# Designing a minibinder for the bacterial ribonuclease P protein

How does a small protein recognize a surface where oily side chains lie among lysines and arginines? Nonpolar groups favor burial, while charged groups are costly to pull out of water unless they find partners. This site on the protein component of bacterial ribonuclease P presents both.

Target sequence: MRIGDARLVKKSEFDQVFAENQRARTDSLIVMARPNRVGHARLGMVVPKRLLVRAVDRNRVKRCIRESFRLNLGELPACDFVVRLTDKPKPGEEARDLGRTLKRAGQRAMEKWPDVESLAQTTLNPDLPN

Starting design, a helical minibinder of 66 residues: QNEVDLSKFPDSIGARTMVSWMLEDAREFGEEKEMIKRLNKLLKEAKDSDEFFELIVELNDEYESQ

Computed backbone of the complex, before any changes:
Amino acid sequence: MRIGDARLVKKSEFDQVFAENQRARTDSLIVMARPNRVGHARLGMVVPKRLLVRAVDRNRVKRCIRESFRLNLGELPACDFVVRLTDKPKPGEEARDLGRTLKRAGQRAMEKWPDVESLAQTTLNPDLPN
Amino acid sequence: QNEVDLSKFPDSIGARTMVSWMLEDAREFGEEKEMIKRLNKLLKEAKDSDEFFELIVELNDEYESQ
């Protein structure tokens, strides 16, 4: 088996966090998390224009999210995290509680998928006995 | 033309979710038709689902920056 062929079959799975994840939220943000195979936390952000019409406000929210992620990075599991704005934040509260929310979503993700084989399953099989 | 047909990459469930959010956002501003056009162009150009996903994330970042 050629090493190049193995790499071509192993895709980045960052998009899987958008399909199936574990969640935690603040008043204005939802955090979606799913374990990855790259060995460190990665961040994606979605800040819709319909919630914050001005680009300056969207950019401020993105900076607040990035800063919270960076400050907590050493305590986050090897998950892909997507942070999405779900409601207009109060000024000064753009990333309120985000640090512990990231940790909570990551904890839930590691509990849902404790190893690589569990990560390959997107749903539990209801026919399996407890 | 008035939809994004993701059957080219049937295993791209995450792309389906992201496309849905992008269209919902654009619809609020009457920009859904233009977004569909741009997404279909990326769909035609992408070699695989990983590249498509990277391209639509870049498109959304551009859209959110305007």

All structures and outcomes here are computed predictions, and none has been tested in the laboratory. Each trial mutates the binder, starting from the best design so far, and is judged against that design.

## Trial 1

Would the S49N/Y63D variant be expected to bind less well than the starting design?

Yes, far weaker binding is predicted. In the starting binder, Ser49 hydrogen-bonds to target Lys11, and Tyr63 rests against target Lys49. The variant cannot be placed reliably, so its contacts are unknown. Aspartate lacks a ring to lay along a lysine, but either mutation could be responsible. Neither is kept.

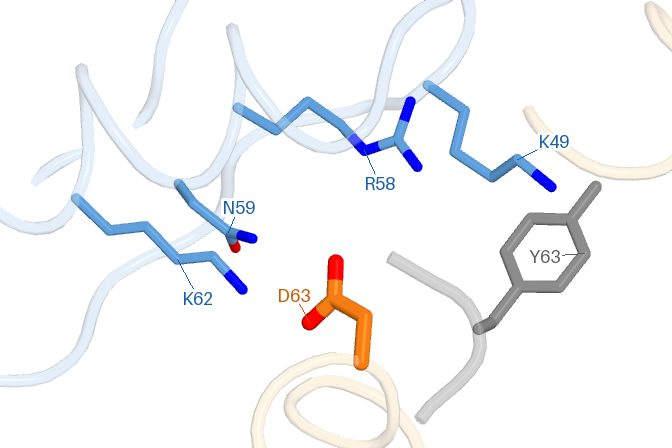
Y63D is overlaid on the earlier design's pose, with the old side chain gray, the new one orange, and target Lys49, Arg58, Asn59 and Lys62 blue. These views use one predicted model apiece and draw its polar contacts as dashes; the text follows the consensus of the predictions, so the two can differ.

## Trial 2

Is the D25E/Q66S variant predicted to be worse at binding than the starting design?

Yes, far worse, with no dependable bound structure. Asp25, in the binder's first helix, hydrogen-bonds to the backbone of target Lys49 and Arg50, while the backbone of binder Gln66 bonds to target Arg58. Glutamate keeps aspartate's charge, but its extra carbon may spoil the bonding geometry. The starting design stays.

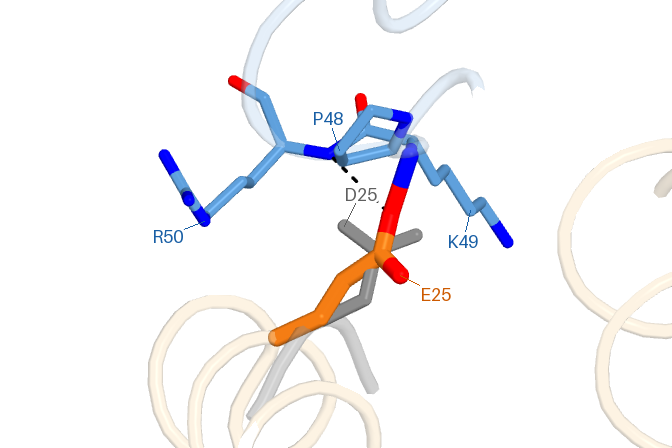
D25E is shown with target Pro48, Lys49 and Arg50.

## Trial 3

What happens to predicted affinity when I13E/K33E/I56L/N60M is introduced?

It falls steeply, and the set is dropped. Binder Ile13, in a loop, lies against target Ala19, which glutamate only grazes. The new Met60 meets target Val46, but binder Met18 loses its contact there. Binder positions 33 and 56 have no lasting contact before or after. Poorer nonpolar packing at Ala19 is one plausible cost.

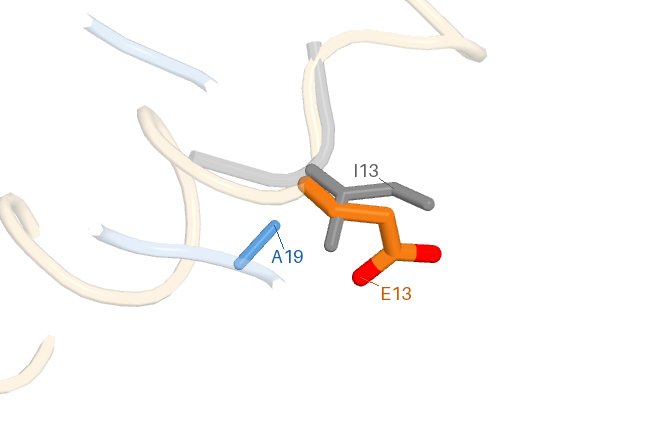
I13E is shown with target Ala19.

## Trial 4

Would T17I/D25E/F29N/E64D be expected to weaken binding?

Yes, much weaker binding is expected, and no clear binding mode emerges. Originally, binder Thr17 touches target Phe18, and binder Asp25 and Phe29 engage target Lys49 and Arg50. Glu64, in the binder's third helix, forms a salt bridge with target Lys62 and a hydrogen bond to the backbone of target Val47. Resizing both acids may misplace them, though no mutation is isolated. The starting design remains.

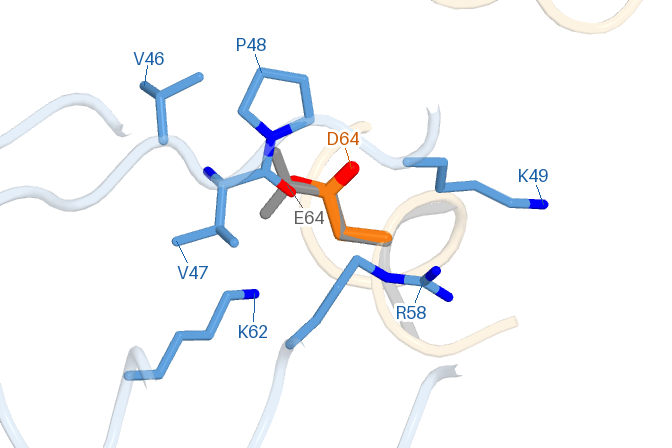
E64D is overlaid on the earlier design's pose near target Val47, Arg58 and Lys62.

## Trial 5

Is M18V/D25E/F53R/Q66E modelled as a poorer binder than the starting design?

Yes, far poorer, and it is discarded. Binder Met18 and Phe53 normally share target Phe18, with Met18 also reaching target Val46. The variant's contacts cannot be assigned, but a shorter valine and a charged arginine seem ill suited to that nonpolar patch. D25E, present again, could also account for the loss, and the change at the binder's tail may contribute.

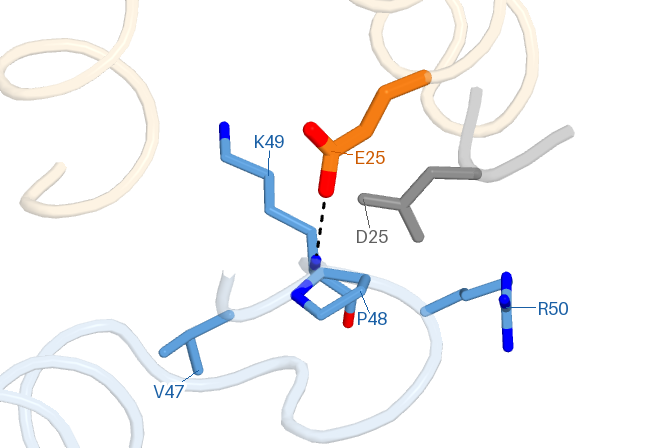
D25E is shown with target Val47, Pro48, Lys49 and Arg50.

## Trial 6

How does computed affinity respond to T17V/R27K/F29A/F53I?

It drops sharply, leaving no trustworthy complex, so the starting design stands. Binder Arg27 has no regular partner, but binder Thr17 and Phe53 touch target Phe18, and binder Phe29 lies against target Lys49 and Arg50. Removing both aromatic rings may take away too much packing surface.

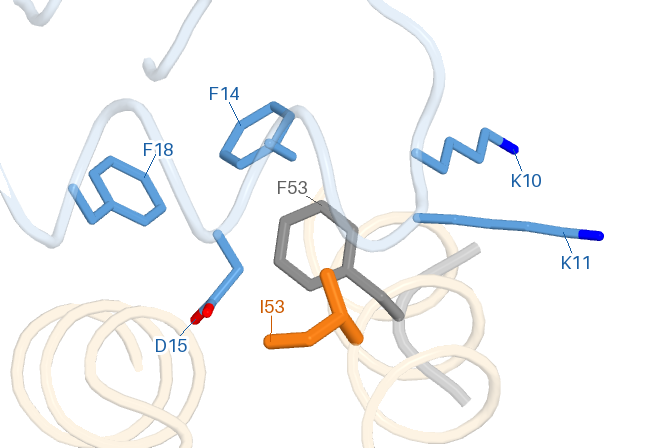
F53I is shown with target Phe14, Asp15 and Phe18.

## Trial 7

Would the S12A/E28S variant be expected to bind less well than the starting design?

No, better binding is predicted, and it becomes the best design so far. In a binder loop, Ala12 brushes target Asp15, where serine had no lasting contact. In the first helix, Ser28 only skims target Arg50, against which glutamate had packed. These contacts do not explain the gain.

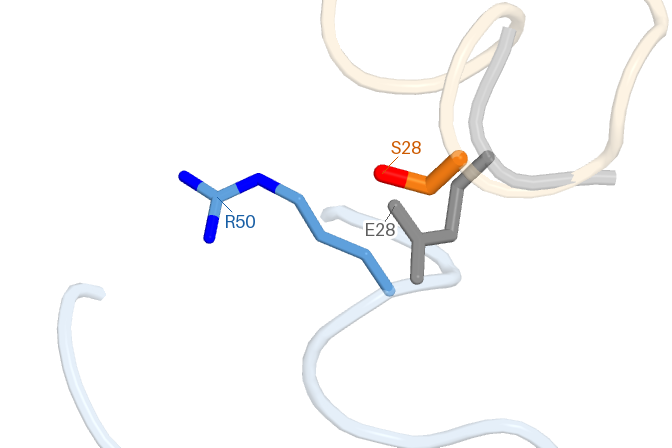
E28S is shown with target Arg50.

## Trial 8

Is the F53L/E64Q variant predicted to bind worse than the best design so far?

Yes, far worse, and it is set aside without a reliable placement. Binder Phe53 had covered target Phe14, Asp15 and Phe18, while binder Glu64 paired with target Lys62. Both substitutions look mild, yet leucine has no flat aromatic face and glutamine cannot form a salt bridge. Either loss could matter.

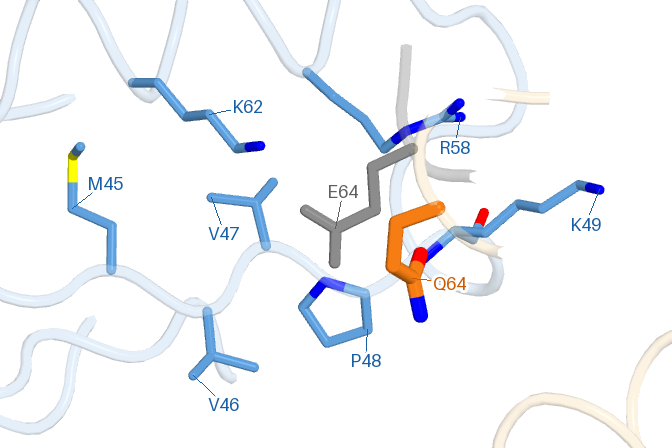
E64Q is shown with target Val46, Val47, Arg58 and Lys62.

## Trial 9

What happens to predicted affinity with A12S/S28E/F29V/E31D?

It holds about steady, so the trial 7 design is retained. Binder Glu28 again leans on target Arg50, and Val29 keeps phenylalanine's contacts with target Lys49 and Arg50. Little changes at binder positions 12 and 31. Binder Tyr63 gains a backbone hydrogen bond to target Lys49, while binder Glu24 and Asp50 lose their respective contacts with target Arg50 and Lys11. A ring at binder position 29 appears dispensable in this combination.

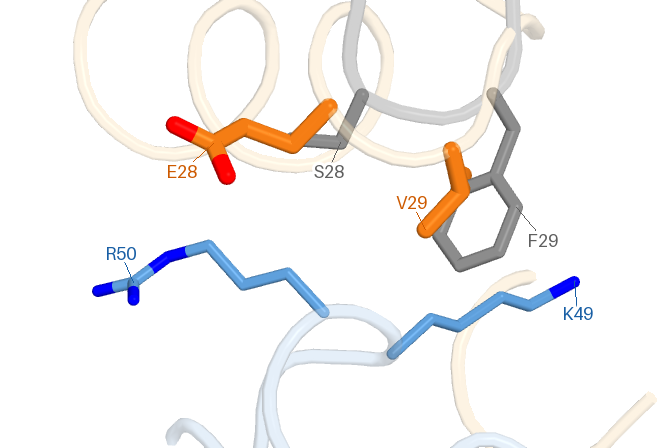
F29V and S28E are shown with target Lys49 and Arg50.

## Trial 10

Is the E3T/T17I variant expected to bind less well than the best design so far?

Yes, weaker binding is expected, and the pair is not kept. In the current design, binder Thr17 both touches target Phe18 and hydrogen-bonds to its backbone. Isoleucine preserves the packing but has no hydroxyl for the bond. Since binder position 3 has no regular contact either way, that missing bond is the likelier cause.

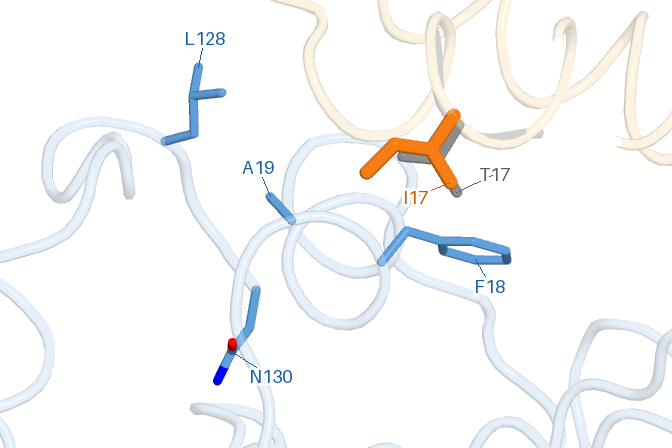
T17I is shown with target Phe18 and Ala19.

## Trial 11

Is M18F/S28E/F29N/E64D computed to be worse at binding than the best design so far?

Yes, far worse, and it is rejected, its position on the target uncertain. Binder Met18 had touched target Phe18, where a rigid ring might fit poorly. Asparagine at binder position 29 offers target Lys49 and Arg50 less nonpolar surface, and Asp64 may fall short of target Lys62. S28E, tolerated in trial 9, is a less likely cause.

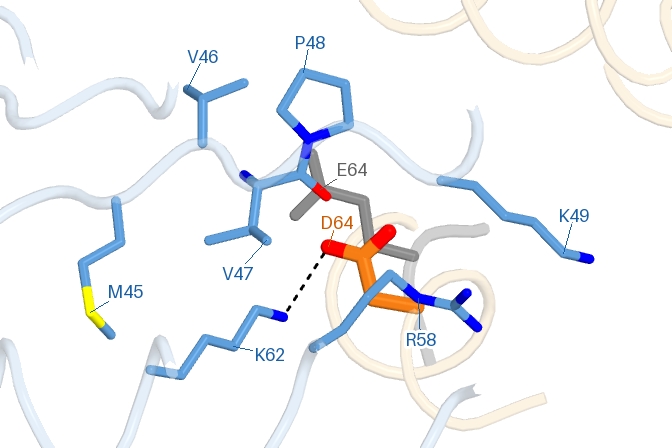
E64D is shown with target Val46, Val47, Arg58 and Lys62.

## Trial 12

What does introducing E3T/D48T/V57L/E58K do to predicted affinity?

Predicted affinity rises, making this the best design so far. Val57, in the binder's third helix, had no persistent contact, whereas the longer leucine reaches target Phe14 and Phe18. The other mutated positions make no regular contact before or after, though binder Asp50 now also touches target Ser12. Fuller coverage of the aromatic patch is a reasonable explanation, but V57L is not tested alone. All four mutations carry forward.

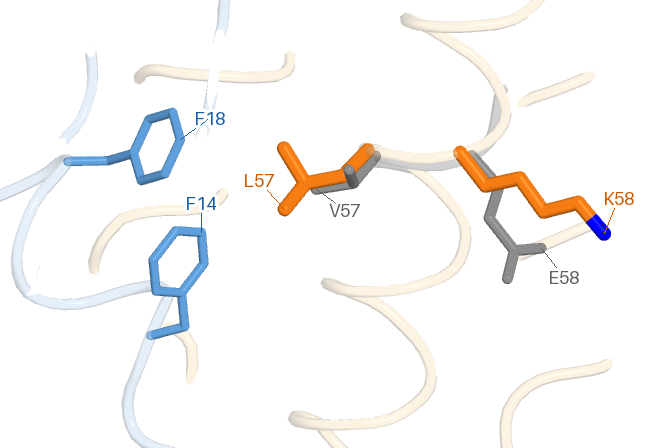
V57L and E58K are shown with target Phe14 and Phe18.

## Trial 13

Would the F53V/L57Y variant be expected to bind less well than the best design so far?

Yes, far weaker binding is predicted, and the trial 12 design stays. Binder Val53 keeps target Asp15 but loses target Phe14 and Phe18, while binder Tyr57 retains only Phe14. Elsewhere, the backbone of binder Ala15 bonds to target Asp15, binder Ser28 settles against target Arg50, and binder Asp50 no longer sits near the like charge of Asp15. These gains apparently cannot offset the lost packing on the target's rings.

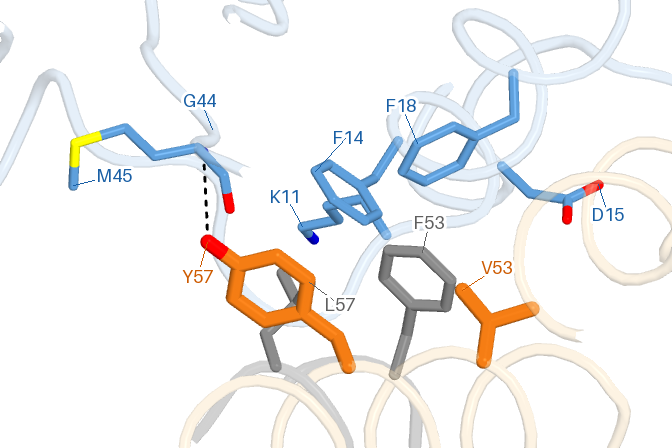
F53V and L57Y are shown with target Phe14, Asp15 and Phe18.

## Trial 14

Is W21Y/E24G/L57R/E64D predicted to be a worse binder than the best design so far?

Yes, by a wide margin, and it is dropped with no credible complex. Binder Trp21 had spanned target Phe18, Met32, Val46 and Arg84, and binder Glu24 had paired with target Arg50. Tyrosine is smaller, glycine loses the charge and tends to loosen helices, and Arg57 brings charge to a nonpolar contact. With binder Glu64 also shortened, the causes cannot be separated.

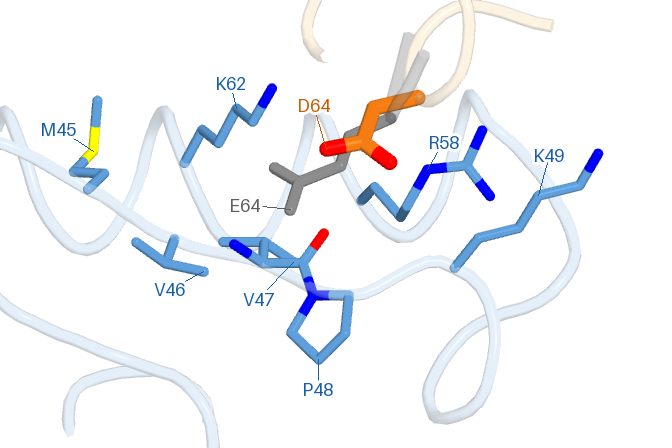
E64D is shown among target Val46, Val47, Arg58 and Lys62.

## Trial 15

What happens to modelled affinity when the binder receives M18W/E24D/E31Q/E64A?

It falls greatly, and the variant, whose contacts are unresolved, is not kept. Binder Met18 had fitted against target Phe18 and Val46, where tryptophan may be too bulky. Ala64 cannot pair with target Lys62, and Asp24 may not reach target Arg50. Binder Glu31 had only grazed target Lys49, so its replacement seems less important.

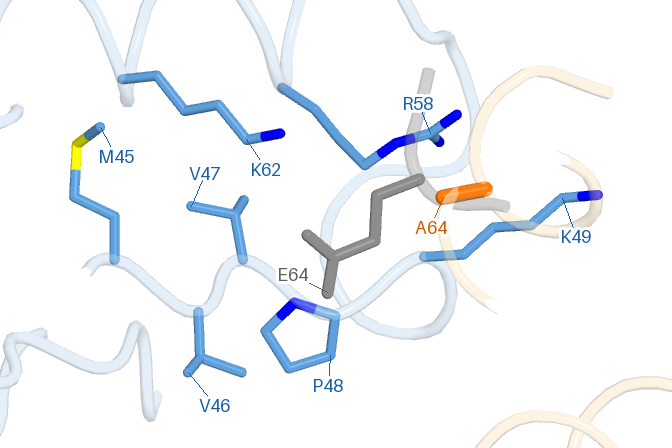
E64A is shown with target Val46, Val47, Arg58 and Lys62.

## Trial 16

Is the F29Q/E31D/L57I/E64Q variant expected to bind less well than the best design so far?

Yes, much weaker binding is expected, with no settled orientation, and nothing carries forward. Gln64 again removes the charge facing target Lys62, and Gln29 replaces the ring against target Lys49 and Arg50. Isoleucine branches closer to the backbone than leucine and may miss target Phe14 and Phe18. Any of these could contribute, while binder Glu31 had little contact to lose.

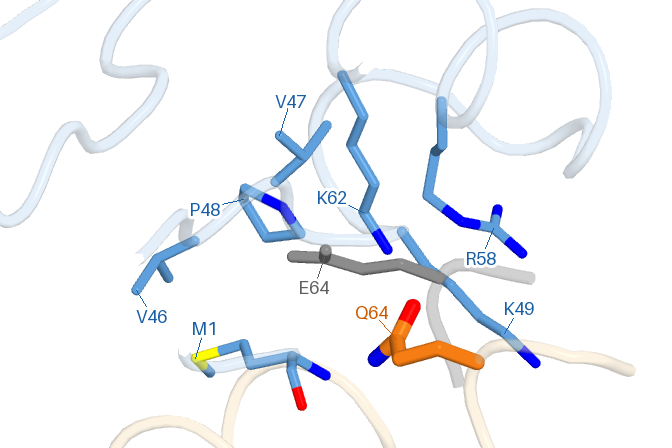
E64Q is shown among target Val46, Val47, Arg58 and Lys62.

## Trial 17

Is the D25Y/S28E variant predicted to be worse at binding than the best design so far?

Yes, far worse, and it is discarded without a convincing bound structure. Binder Asp25 had nestled against target Pro48 and Lys49, bonding to the backbone of Lys49 and Arg50. A bulky tyrosine is unlikely to reproduce that fit. S28E restores the starting residue beside target Arg50, so suspicion falls mainly on D25Y.

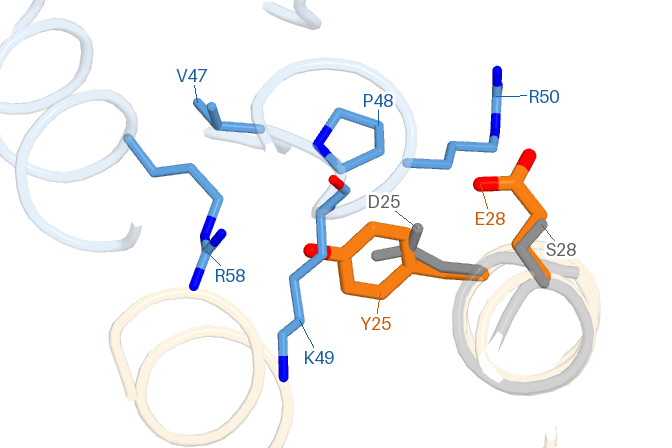
D25Y and S28E are overlaid on the earlier design's pose near target Pro48, Lys49 and Arg50.

## What this target wants from a binder

The best design overall comes from trial 12 and carries E3T/S12A/E28S/D48T/V57L/E58K. It is predicted to bind far better than the starting design, with a confidently modelled interface.

Final sequence: QNTVDLSKFPDAIGARTMVSWMLEDARSFGEEKEMIKRLNKLLKEAKTSDEFFELILKLNDEYESQ

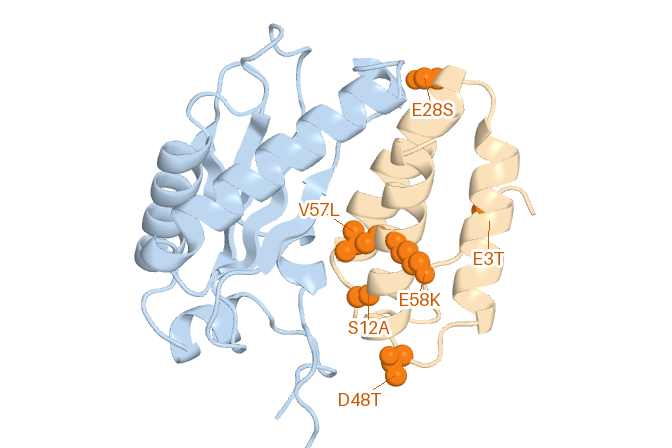
The whole final complex shows the target in pale blue and the binder in pale orange, with side chains that differ from the start as orange spheres.

The predictions favor broad nonpolar coverage of target Phe14, Phe18, Met32 and Val46. The binder supplies it through flexible Met18, large aromatic side chains at Trp21 and Phe53, and the reach of Leu57, with Ile13 covering target Ala19 nearby.

They also favor acids of the appropriate length: short Asp25 on the binder for the backbone of target Lys49 and Arg50, and longer Glu64 for target Lys62 and the Val47 backbone. Binder Glu24 and Asp61 add salt bridges to target Arg50 and Lys62, respectively. Binder position 29 appears to suit a nonpolar side chain, either phenylalanine or valine.

The predictions argue against replacing binder Asp25, Phe53 or Glu64, even with close relatives. Every variant that does so is predicted to bind far worse, although each carries other mutations too. They likewise discourage putting charges at binder positions 13, 53 and 57 and, more tentatively, removing the hydroxyl of Thr17. On this basic target, negative charge appears useful where its reach fits and the nonpolar packing stays intact.